The starting design was a helical minibinder of 63 residues, modeled against a TetR family transcriptional regulator.

Target sequence: MQTSDRIIEAATRLIKKKGYRGVSTKAIATEAKVNESTIFRQFGSKQGILEAIIERHSDIPQFEKLLKEDATDNPEVDLLNVSQQYRLFFHKNADIILIGIRDKGMLPELDRVLADPPVKLHSLLVEYFERLQKKKVIARQDERLAAMTFLSMCYGFQMSELIHRQYQSQLVTEEEFYKHSVSLFVKGILSQS

Starting binder sequence: SEKEKIIKLLKNALEIIENSDDKDIKKLVYYIAAGIAYGYIQFSDDNDPEEIWDLIDEAYSKL

The predicted pose of the binder on its target:
């Protein structure tokens, strides 16, 4: 395991436990068993570590592949695949997402860094819907609103499951939820053809 | 204000959920509205969004 990986993993554990503001670069260095000077050389700052954590876990290359290189241009297939990747992304990042809510407004750089993946994914979906509209696969509509609607559905489901503890046993039905909800969404965007 | 728009969104969603017999429509309406509201909670400058949390919880309880 590379030194940078040890630092990222140590920082992730400490931030999960104590929140972003409650964790120092010195504490990260101790947990990762490195000198603090190594952190500054490799990441520049605590914010640089956070940026690295978010980049490592963003899944943007995977979403781009699903929406471009591997896209079938059948939205029922493609958006189901995106929803499954979104589930994996959310599970991997649930603790950091909750930290963003808990520590909101305390560190503006935290808010900006946490916003980067959702903004990029929205843009990828807009491009996807624009391509499908040009191909007449979907009806003419506001592609930015369609992308926002789809992402809001995914985020709302995943966040609700995370916050409402009694639904932990319903992770088994998660795939059924997405299959049905994606089908309903797709019927909505196809309605003009 | 943006906060008032989110509250109105959630109240409209709650009304649809309460008056619909279609469980799939209720879930779709809820999760879209909740996703927008969670985005507001996370990225706005509002540090006291408790009414929004209360409306989310109420709407969820009626699914």

Binder helix 2 made most of the interface. Its L28, Y31, I32 and Y38 lay along the target helix that runs through T149, M153, G156 and I163, while Y30 and Y38 hydrogen bonded to target S160. At one end, binder D24 bonded to target H180. At the other, binder Q42 and F43 met target I101, Y155, L114 and A115, and the following loop bonded to target K104. Binder helix 3 added contacts with target I163 and H164.

All effects on binding described here were estimated from computed structures, and none was tested by experiment. Each mutant was compared with the parent sequence, meaning the best design up to that point. Mutations always refer to the binder, and residues numbered above 63 belong to the target.

A34Q replaced an alanine in helix 2 that lightly touched target G156 and S160. The mutant ranked far worse, and no reliable binding pose emerged. The alanine faced the target helix at close range, so glutamine probably had too little room.

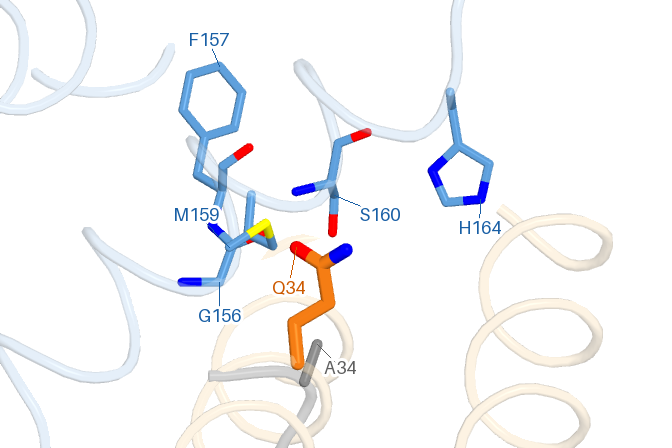
A34Q laid onto the parent pose near target G156, S160 and H164, with the old side chain in gray, the new one in orange and target residues in blue. These views use one predicted model apiece and draw its polar contacts as dashes; only those that persist from model to model count as bonds in the text.

A34T put a smaller, branched side chain at the same site facing G156 and S160. Predicted affinity fell. Threonine kept only a faint contact with G156, suggesting that even modest extra bulk was awkward here.

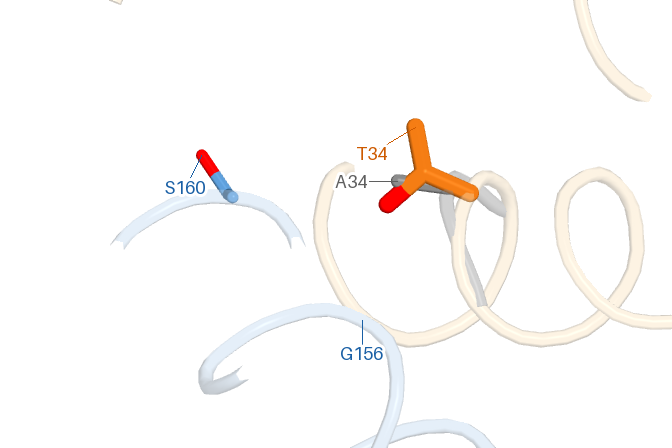
A34T beside target G156 and S160.

L28N changed a helix 2 leucine that rested against target M153. This ranked far below the parent sequence, and the model could not place the binder with confidence. A short polar amide was likely a poor substitute for leucine against the nonpolar methionine.

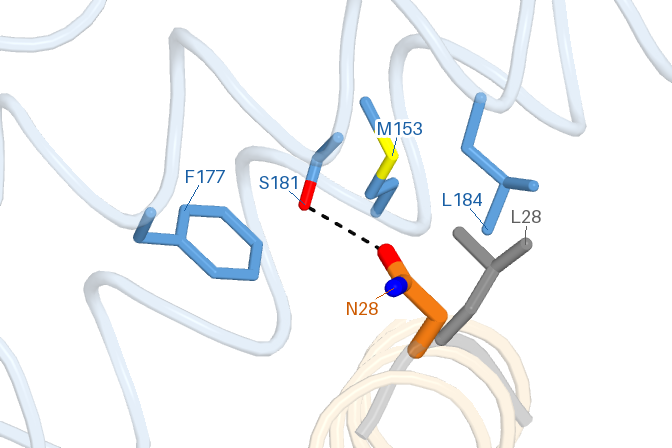
L28N with target M153, F177, S181 and L184.

K27Q altered a helix 2 lysine that had no consistent contact with the target. Predicted affinity rose, and the mutant became the parent sequence. Q27 just grazed target V172. A neutral side chain may have suited this nonpolar neighbor better than a charged one, though so light a contact explained little.

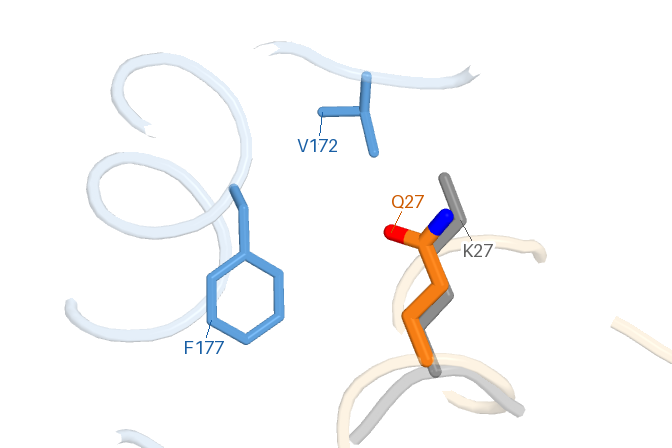
K27Q near target V172 and F177.

K23R exchanged another helix 2 lysine without a steady target contact. The ranking was essentially unchanged, and lysine was kept. Arginine found no lasting partner either, as might be expected of a conservative swap outside the interface.

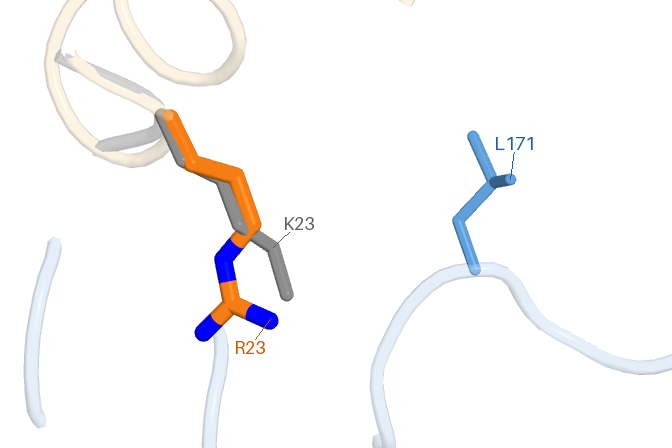
K23R and target L171.

Y30E replaced a helix 2 tyrosine that, in the current parent sequence, only brushed target S160. Predicted affinity dropped steeply, and the complex had no dependable pose. The small original contact did not account for this. The ring may have shielded the interface or supported the binder's fold in a way glutamate could not.

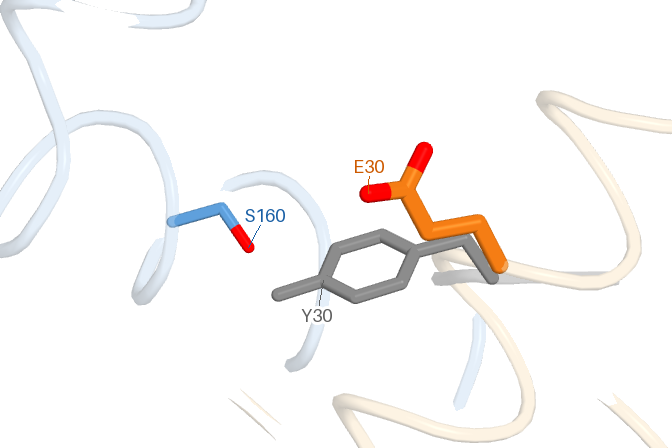
Y30E next to target S160.

D24E+Y60F changed an aspartate in helix 2 that now simply lay against target H180, and a tyrosine in helix 3 that lay against target H164. The pair ranked better and was carried forward with K27Q. E24 hydrogen bonded to H180, while F60 contacted H164, Y167, Q168 and L171. Elsewhere, binder Q27 settled against V172, L28 reached S181 and Y31 bonded to Q168, although Y38 lost contact with S160. Glutamate's longer reach and the ring's loss of a hydroxyl could each have helped, but neither mutation was tested alone.

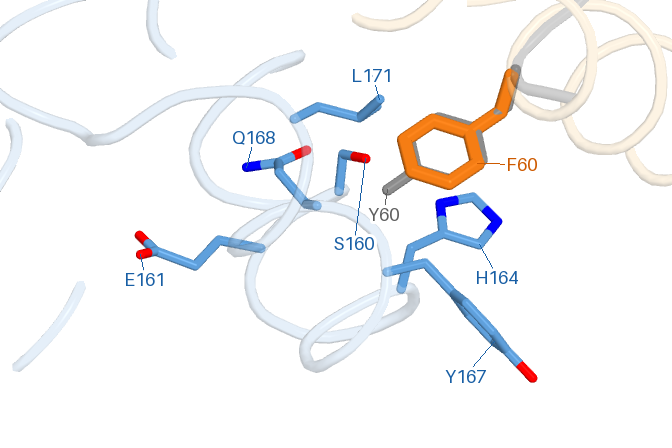
Y60F among target H164, Y167, Q168 and L171.

Q42L replaced the helix 2 glutamine that contacted target I101 and hydrogen bonded to target Y155. It ranked much worse. Leucine lay against G100 and I101 but could not make the hydrogen bond. Binder W53 also lost I101, while Y30 gained a bond to S160. Nonpolar contact apparently could not replace the polar link to Y155.

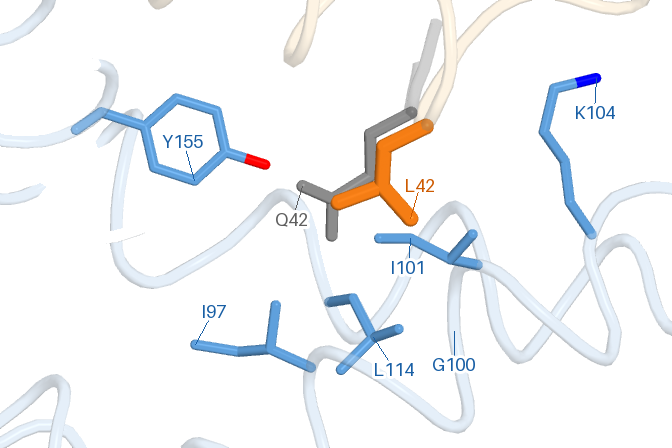
Q42L with target G100, I101 and Y155.

Q27I+Q42L combined the same substitution of the glutamine facing I101 and Y155 with a change to the glutamine resting on target V172. Predicted affinity again fell sharply. I27 contacted F177 instead of V172, and the other shifts matched those of Q42L. Since Q42L alone had caused a large loss, the result showed only that Q27I did not rescue it.

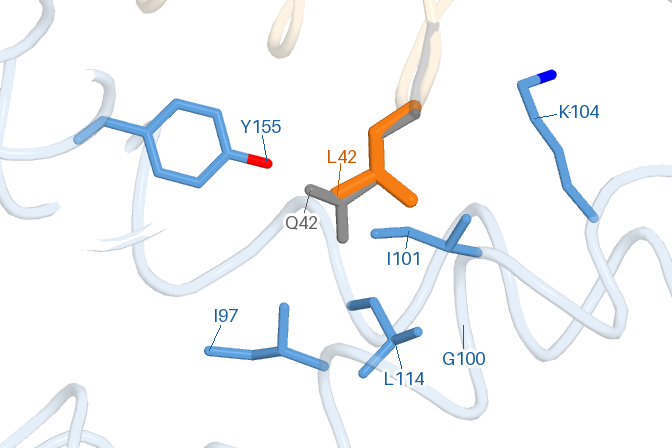
Q42L in the Q27I+Q42L mutant, near target G100, I101 and Y155.

F43Y added a hydroxyl to the helix 2 ring that sat against target L114 and A115. The mutant ranked worse. Tyrosine retained A115 but lost L114, perhaps because the ring shifted to keep its polar tip off this hydrophobic patch.

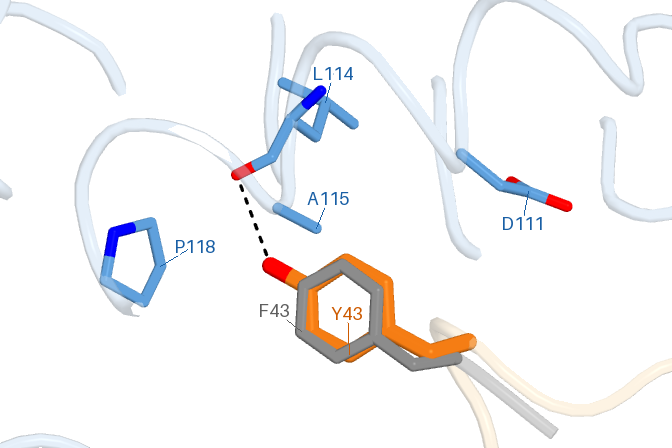
F43Y beside target D111, L114, A115 and P118.

Q42M put a flexible nonpolar side chain in place of the glutamine that touched I101 and bonded to Y155. A large fall in predicted affinity followed. Methionine only skimmed target I97, K104 and Y155. Binder Y30 gained a bond to S160 and F43 reached P118, but Q27, L28 and W53 lost V172, S181 and I101, respectively. Leucine and methionine had both given up the Y155 bond, which pointed to the amide as the useful feature.

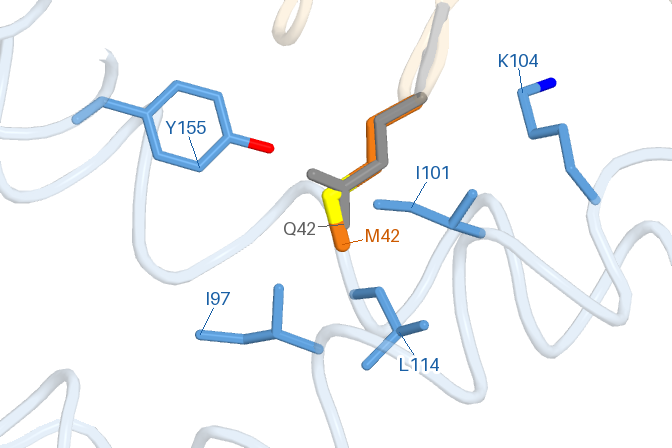
Q42M among target I97, I101, K104 and Y155.

Y31D replaced the helix 2 tyrosine that spread across target G156, F157, S160, Q168 and F177 and hydrogen bonded to Q168. It ranked far worse and yielded no credible pose. Aspartate would probably have left a cavity and buried a charge beside two target phenylalanines.

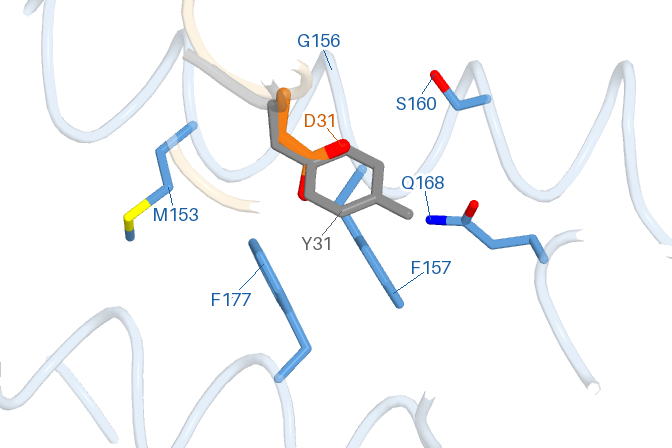
Y31D with target G156, F157, S160, Q168 and F177.

E24R+D57M changed two acidic residues, in helices 2 and 3, that hydrogen bonded to target H180 and H164, respectively. Predicted affinity stayed about level, and the parent sequence was retained. Both new side chains contacted their histidines without hydrogen bonding. The backbone of binder I41 gained a bond to K104, while L28 lost S181 and W53 lost I101. The two histidine bonds seemed dispensable, though opposing effects could have canceled.

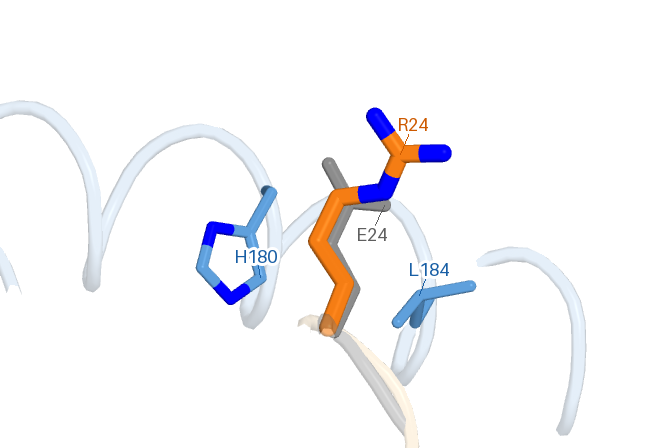
E24R near target H180 and L184.

D57N removed the charge from the aspartate bonded to target H164. This ranked about the same and was not adopted. Asparagine made only slight contact with H164, and binder W53 lost I101. Together with the methionine mutant, this suggested that position 57 needed neither the charge nor the bond.

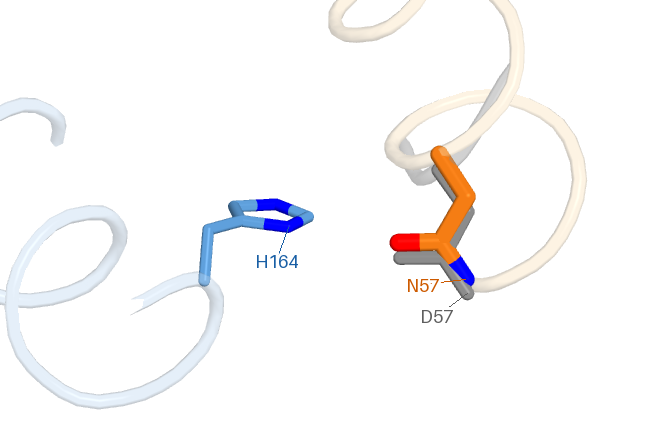
D57N facing target H164.

Y30L+Y38L replaced two helix 2 tyrosines. Y30 had lightly touched target S160 and H164, and Y38 had covered target Y155, G156, M159 and I163. Predicted affinity fell a long way, with no trustworthy pose remaining. Leucines may have been too small to stand in for the rings, but the loss could not be assigned to either one.

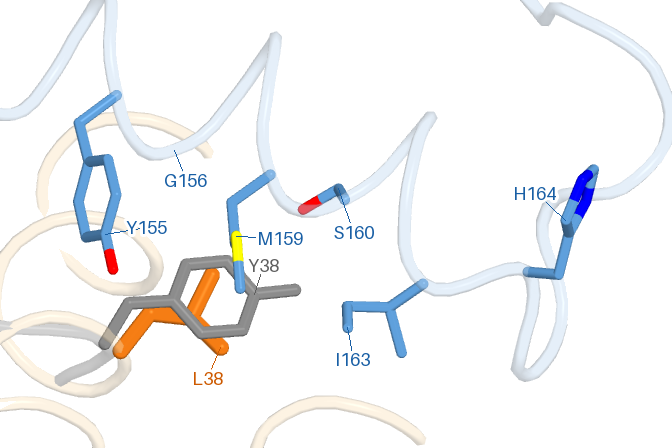
Y38L in the Y30L+Y38L mutant, with target Y155, G156, M159 and I163.

G35P+F43Y changed a helix 2 glycine that grazed target S152, Y155 and G156, along with the phenylalanine on L114 and A115. The mutant ranked far worse, and its placement was uncertain. F43Y alone had cost less, so proline likely added to the damage by distorting the helix or crowding its close approach to the target.

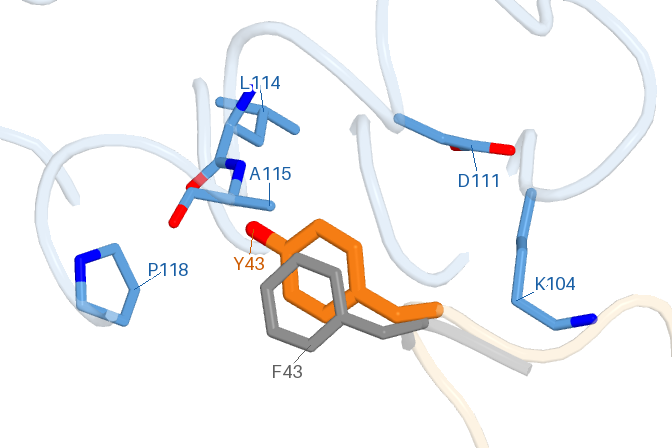
F43Y from G35P+F43Y laid onto the parent pose, near target L114, A115 and P118.

Y31K+F60E put charges in place of two rings. Y31 had occupied the site around target G156, F157 and F177, and F60 had contacted target H164, Y167, Q168 and L171. Predicted affinity was far lower, and no convincing complex formed in the model. Both mutations removed broad aromatic surfaces, a plausible cause, although their shares could not be separated.

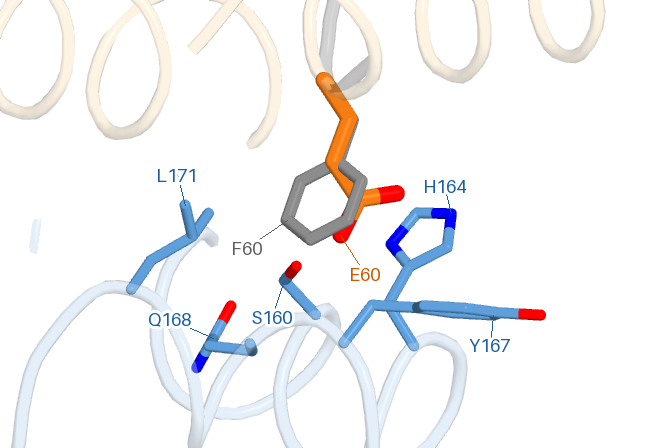
F60E from Y31K+F60E laid onto the parent pose, with target H164, Y167, Q168 and L171.

A34I+Y38L enlarged the alanine that just touched target G156 and shortened the tyrosine covering Y155, G156, M159 and I163. The pair ranked far worse. I34 pressed against G156, and L38 kept only Y155 and M159. Binder Q27 lost V172, and both Y31 and F60 lost Q168. Isoleucine may have pushed the binder outward, consistent with the other enlargements at position 34, but the smaller residue at 38 could also have contributed.

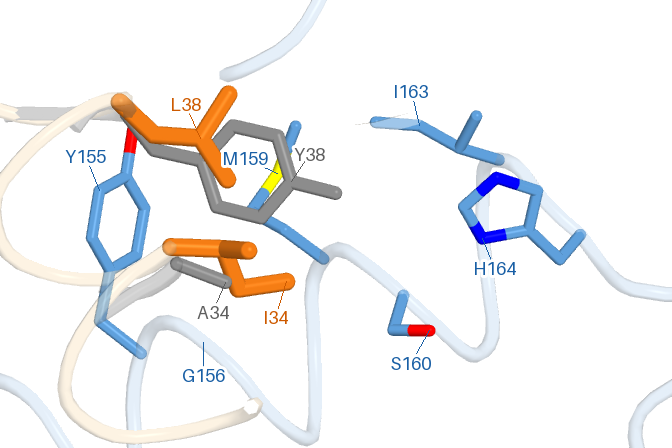
A34I+Y38L against target Y155, G156, M159 and I163.

The best design overall carried D24E+K27Q+Y60F. It ranked far better than the starting design, and its interface was predicted with confidence.

Final binder sequence: SEKEKIIKLLKNALEIIENSDDKEIKQLVYYIAAGIAYGYIQFSDDNDPEEIWDLIDEAFSKL

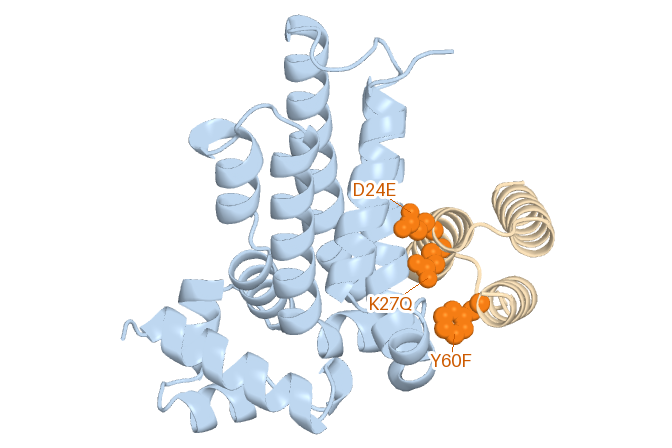
The final complex, with the target in pale blue, the binder in pale orange and the side chains that differ from the start as orange spheres.

The predictions favored a binder helix lying close to the target around G156, with small residues at binder positions 34 and 35 and large ones around them. Y31 supplied a ring against target F157 and F177, Y38 covered Y155 through I163, and L28 and I32 gave nonpolar cover to M153. Y30 appeared worth keeping despite its sparse contacts. At one end, the models preferred a glutamine at 42 bonded to target Y155 and a phenylalanine at 43 against L114 and A115. At the other, they favored glutamine over lysine at 27, and E24 together with F60, facing target H180 and the Y167–L171 patch. Positions 23 and 57 tolerated the substitutions tried.

The changes the predictions argued against were extra bulk at 34, an amide in place of L28, acidic residues at 30 or 31, nonpolar replacements for Q42 and a hydroxyl on F43. Proline at 35, leucine at 38 and glutamate at 60 also looked unfavorable, though each was seen only alongside another mutation.